# Mutating a minibinder against a heme NO-binding domain

The target is a heme NO-binding domain-containing protein from Planctomycetota.

Target sequence: MKGVVFVELIDMVQEQMGLEVLETVLASVDSPSDGAYTAVGTYADQELYDIVAALSKETSLGANQLLYAFGKHLFARLSDRYPAQVGSVSNCFELLTSLEQVIHPNVKKLYPEATLPSFETTQHPDGSLEMRYKSPRGLPDLAEGLIQGCADWFNEPITIEREVVDTNGNEVIFRLRRGEDNGAT

Starting minibinder: DFSRLFFNIFSELFEFLFFLFAQASGVDPEEMIRGFRELDRLYEEDEEEFEEALEEFFEEFGFDEFFFN

Folding the sequences together gives this model.
């Protein structure tokens, strides 16, 4: 299980930040695995924390920016794995509005005290999408990364504005607007 | 505790996985939610027991294919 997270993190770093950054980060960590990670391997929790800390130091990216990047990477992995299913909806906004519609009734019925994140959506007349993110775990940067990854998959330029409702990141409103109107011109 | 951090990250991803997987398979959505509820229950218990349950959940619903391919 943890080995898959390591592989995905390493793939993200190499793909988005380059091999030199990855090698520097791995060299700076005293790892029992000596930088050789596999999807099926079992690794100590501290190894991942050390890698994330070294990555933050090397890139000068904070935890927020790393979570965002990881969210984008994870959505790309999802869409690569389930391309027919992602392609079953017409656009990014349709996918995002469908998330709550599919999961929320089952959670409410079977697990009403759930600690799952929620994404309540409201589509406005001007075509923008409002998404109210609520999560007791407070990972809004990861959530924004997933949303942006969705837009990227559909080749739909969007802008995302964030309104912080709770300073702990447990409640955030994302306001999505399309960058271009493909139907107008 | 990294096991809990890992589960928190997975929880964000879970809604997307649930949506995609429910469209792709005949697996009962209620079974997936019950499995997630069990993981939530075990979250507060022994870390090793939680990790084993998480691996079993991934295998049962085919989420391991997400990570291995």

All structures and binding effects described here are computed rather than measured.

## Helices 1 and 4

The variant carrying binder mutations E12D and F18Y is predicted to bind worse than the starting design. In helix 1, E12 hydrogen-bonds to target Y133 and S135, and F18 rests on target V102 and I103. Aspartate shortens the reach, while tyrosine adds a hydroxyl beside nonpolar residues. The variant cannot be placed reliably, so neither explanation can be checked.

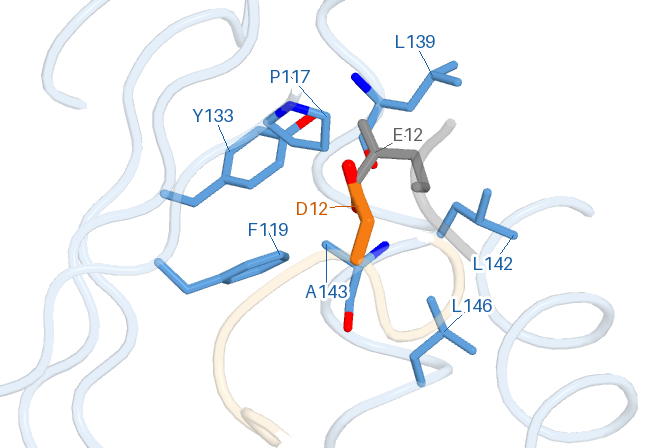
E12D laid onto the earlier pose near target Y133 and L139, with the old side chain gray, the new one orange and target residues blue. Throughout, dashed lines are the polar contacts of just the one model drawn; the text goes by what most predictions agree on, which may be fewer bonds.

With S11Q and E12D, the modelled complex seems more loosely bound. Binder S11 only grazes target P117 and R137. The shared E12D may be costly in this setting, but the binding geometry is again uncertain.

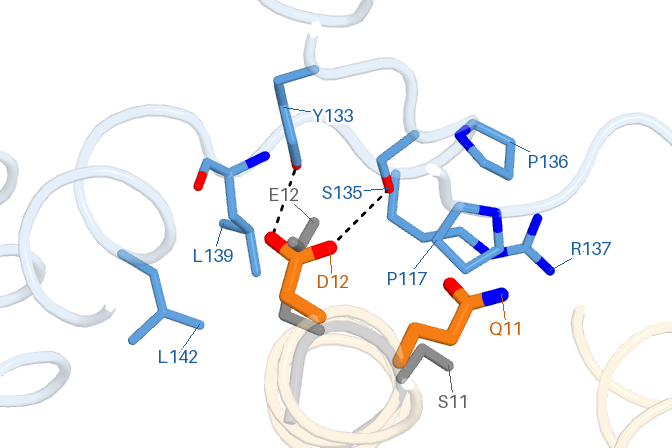
E12D and S11Q near target Y133, S135 and R137.

Relative to the starting design, F18Y with F66V is predicted to disfavor complex formation. Binder F66, in helix 4, lies against target R77, L78 and R81. Valine would probably cover less of that surface, though no dependable structure shows it.

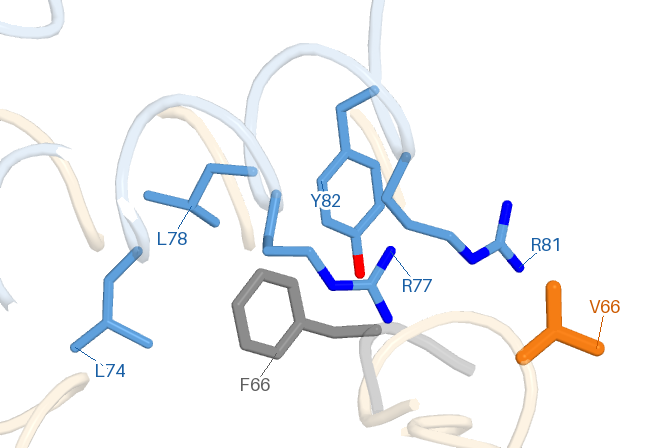
F66V laid onto the earlier pose near target R77, L78 and R81.

## Helices 2 and 3

After I33L and E47A, the binder is expected to lose affinity. Its I33, in helix 2, fits against target N106, V107 and L110, while its E47 hardly reaches target K2. Leucine branches differently and may fit less well, but the variant's placement is unresolved.

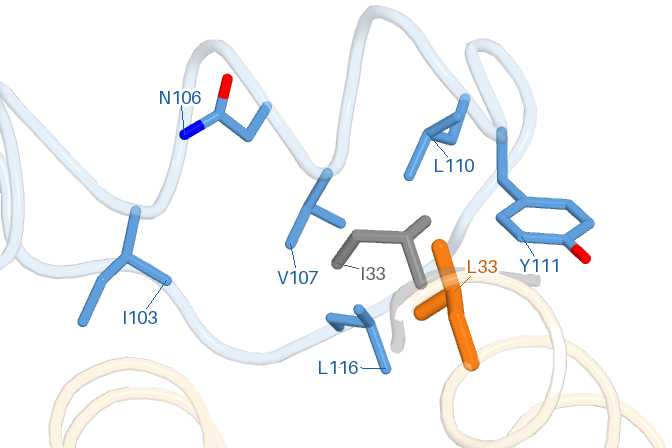
I33L near target N106, V107 and L110.

The pair E55N and F58Y also compares poorly with the starting design in predicted binding. Both original residues, in helix 3, contact target M1. Removing a charge and adding a hydroxyl might disturb this patch, although the model settles on no clear arrangement.

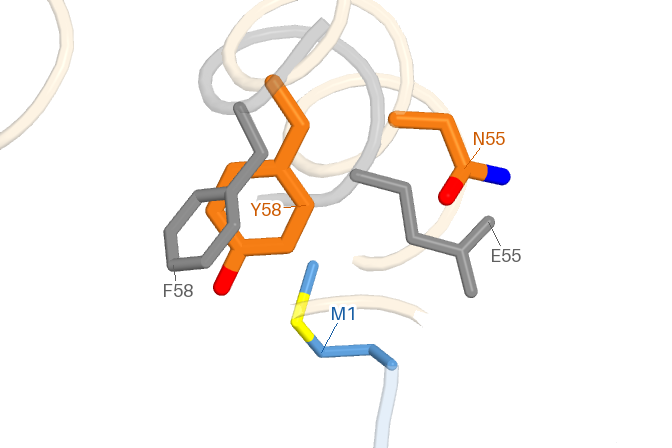
F58Y and E55N laid onto the earlier pose beside target M1.

## Along helix 1

With I9V and F18L, the complex is predicted to be less tightly bound. Binder I9 touches target F70 and L142, and F18 covers target V102 and I103. Both replacements are smaller and could leave gaps, but no trustworthy structure confirms this.

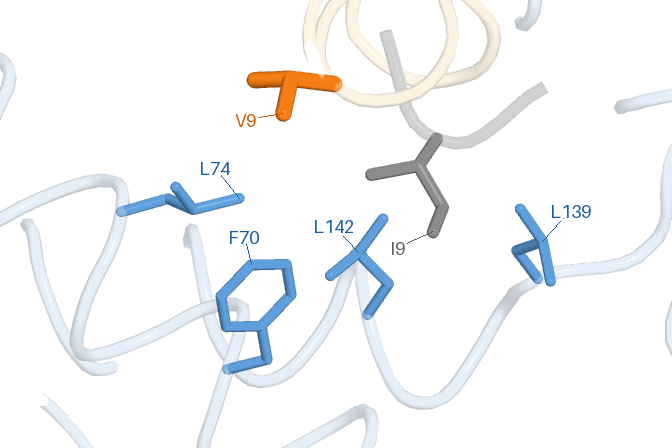
I9V laid onto the earlier pose near target F70 and L142.

D1E with F6H appears in the calculation to disfavor binding. Binder D1 only brushes target Y49, whereas binder F6 sits on target M1 and V5. The more polar histidine may suit those residues poorly, though its position is uncertain. The starting sequence remains the best design so far.

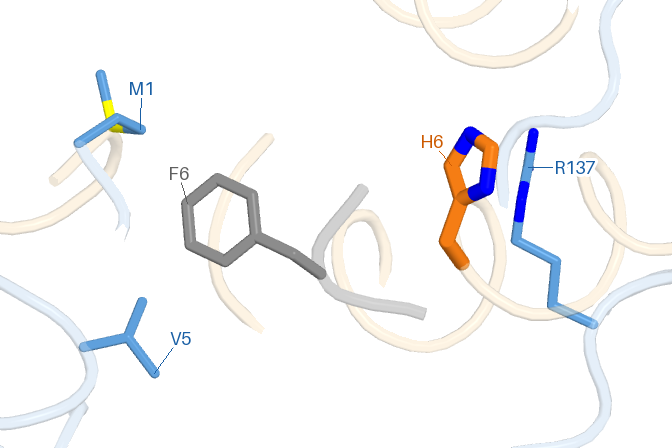
F6H laid onto the earlier pose near target M1 and V5.

After E15P and L20H, the binder shows a predicted gain in affinity. Binder E15 lay against target I103, close to the like charge of target E100. Proline removes that charge and contacts target P117 and F119. Binder H20 keeps leucine's contacts with target L78, Y82 and V86, gives up Q85, reaches F75 and hydrogen-bonds to S79. Less repulsion, the new bond or both could explain the gain, and both mutations are carried forward.

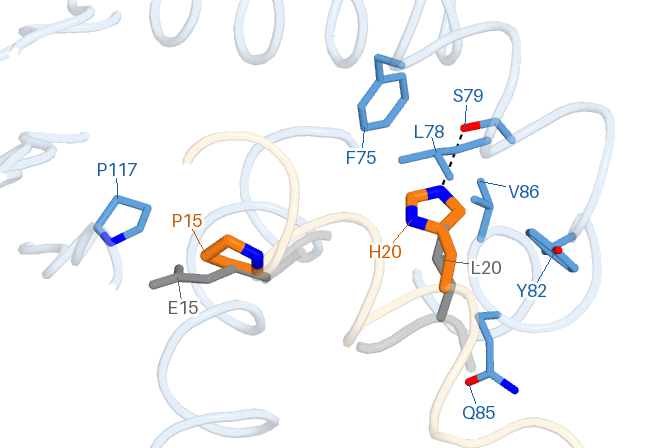
L20H and E15P near target F75, S79, Y82 and P117.

Against this new best design so far, F16E with E55R is predicted to be far worse. Binder F16 is surrounded by target F75, L96, L99, F119 and L146, and binder E55 now forms a salt bridge with target K2. The mutations would put a charge in a hydrophobic pocket and replace an attraction with a repulsion. Either could be damaging, and no reliable binding mode emerges.

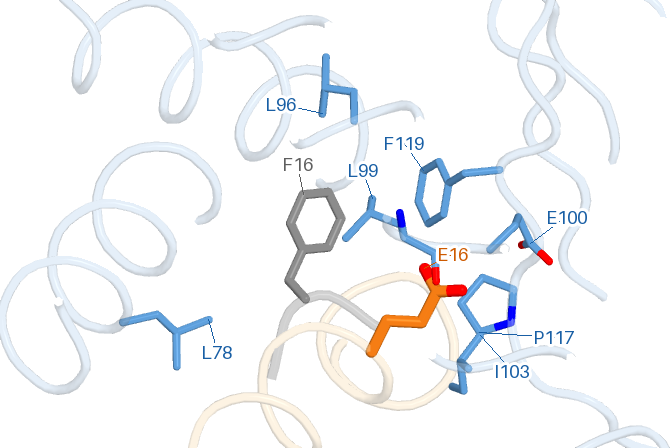
F16E laid onto the earlier pose near target L96, L99 and F119.

## The hydrophobic core and its rim

With D1E and I33Y, the computed complex seems looser. Binder position 1 stays marginal. At position 33, tyrosine trades target I103, N106 and L110 for V107, Y111 and L116, and the salt bridge from binder E30 to target K109 disappears. The larger ring may unsettle its neighbors.

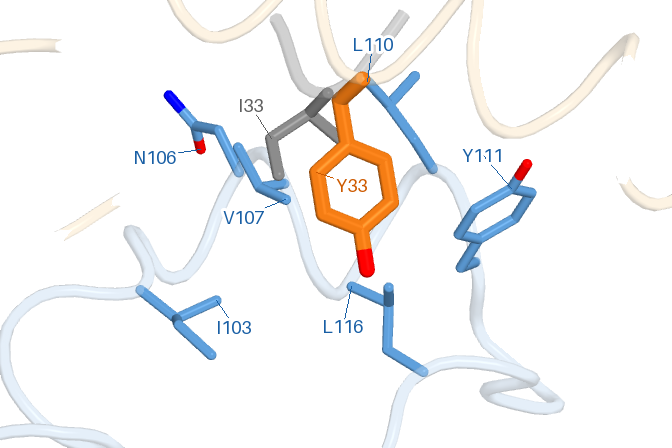
I33Y near target V107, L110, Y111 and L116.

Relative to the best design so far, N8P with H20F is predicted to favor complex formation. Binder P8 loses asparagine's hydrogen bond to target R137 and makes little contact. Binder F20 gives up the bond to target S79 but keeps F75, L78, Y82 and V86, adding packing and a backbone hydrogen bond with Q85. This largely nonpolar pocket plausibly suits phenylalanine, though the two effects cannot be separated. Both mutations are kept.

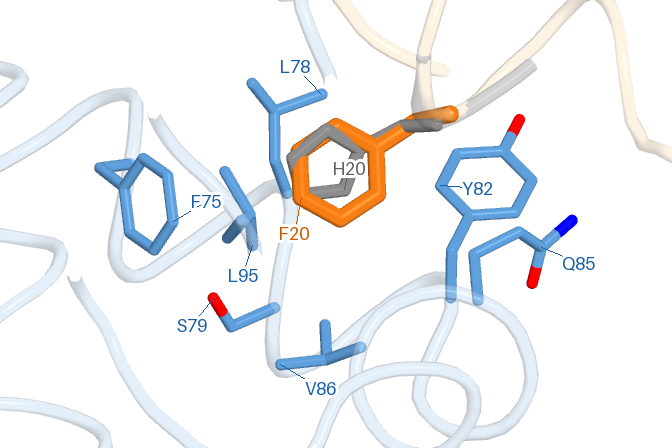
H20F near target F75, L78, Y82, Q85 and V86.

After F2E and R37W, predicted affinity falls. Binder F2 rested on target K2 and V5, whereas glutamate only skirts target D45, Q46 and Y49. In helix 2, tryptophan keeps target Y111 and adds A114, but loses arginine's salt bridge to E113 and hydrogen bond to the L110 backbone. Lost packing and lost polar bonds may both contribute.

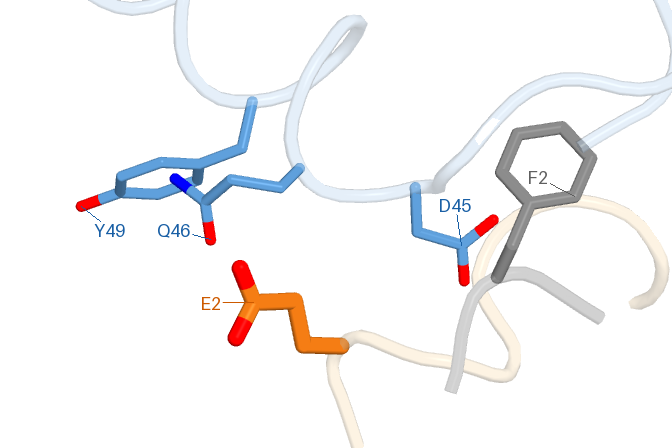
F2E near target D45, Q46 and Y49, with the old binder laid onto the new pose.

R37W with F66D is modelled as far worse than the best design so far. Binder W37 again lacks arginine's polar bonds. Binder D66 abandons target R77 and L78 and scarcely meets R81, despite their opposite charges. Since the preceding variant also carries R37W, the larger loss suggests that F66D costs more than F2E.

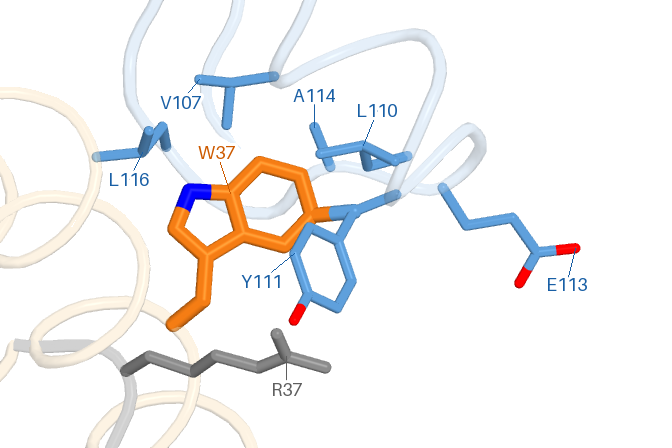
R37W near target L110, Y111, E113 and A114.

With P15L and D40Y, the complex is predicted to be much more loosely bound. Binder L15 retains target P117 and F119 and adds I103, so its own contacts do not explain the loss. In helix 2, Y40 lies against target T115 and R137 but forfeits aspartate's hydrogen bond to Y111 and salt bridge to R137. Those bonds may matter, as may the backbone shape that proline imposes.

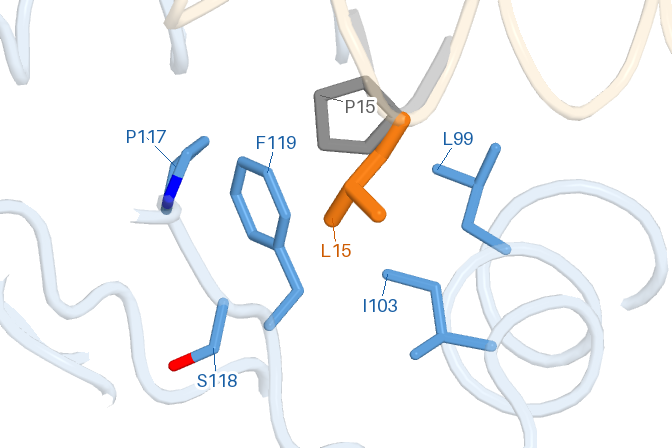
P15L near target I103, P117 and F119.

## Polar and aromatic contacts of helix 1

Relative to the best design so far, S11Q with E12D is now predicted to favor binding. Binder Q11 contacts target R137, as serine does in this background. Binder D12 keeps the hydrogen bonds to target Y133 and S135 and adds a salt bridge to R137. The same pair fared worse in the starting design, so the intervening mutations at binder positions 8, 15 and 20 may position the helix to suit a shorter acid. Both mutations are carried forward.

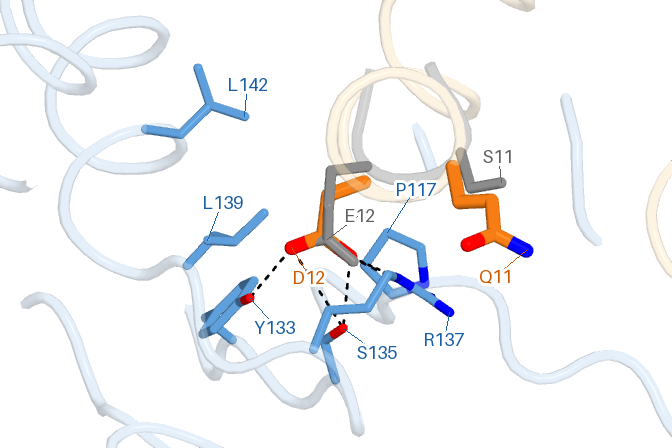
E12D and S11Q near target Y133, S135, R137 and L139.

After F21M and L54G, the binder is expected to have lower affinity. Its M21 keeps target Y82 but loses L78, and its G54 nearly loses touch with target M1. Glycine also tends to destabilize helices, so thinner packing or a less stable helix 3 could be responsible. Neither mutation is kept.

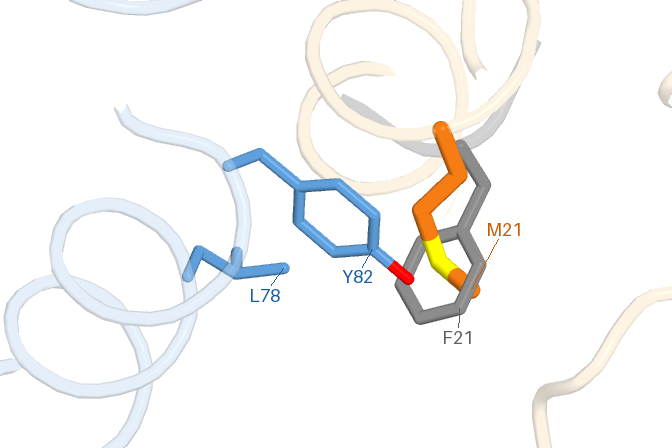
F21M beside target L78 and Y82.

## What the target wants from a binder

The best design overall carries N8P, S11Q, E12D, E15P and L20F. It is predicted to bind far better than the starting design, with a confidently modelled interface.

Final minibinder: DFSRLFFPIFQDLFPFLFFFFAQASGVDPEEMIRGFRELDRLYEEDEEEFEEALEEFFEEFGFDEFFFN

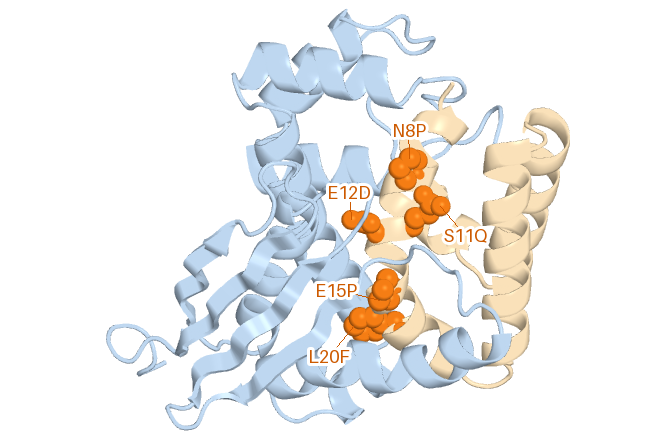
The final complex, with the target pale blue, the binder pale orange and side chains that differ from the start shown as orange spheres.

The predictions favor a large hydrophobic surface on binder helix 1. Its F16 fills the pocket around target L96, L99 and F119, F18 covers target V102 and I103, and F20 and F21 meet target L78 and Y82. Binder I33, F58 and F66 extend the packing to target L110, M1 and L78, respectively.

At the rim, the predictions favor matched polar partners: binder D12 with target Y133, S135 and R137, binder R37 with target E113, and binder D40 with target Y111. They also favor the prolines at binder positions 8 and 15, each in the company of another mutation.

The predictions argue against charges at binder positions 2, 16 and 66, an acid beside target E100, smaller residues at packed sites, and aromatic rings in place of binder I33, R37 or D40. All these preferences come from paired mutations, and the reversal of S11Q with E12D shows how much they can depend on the rest of the binder.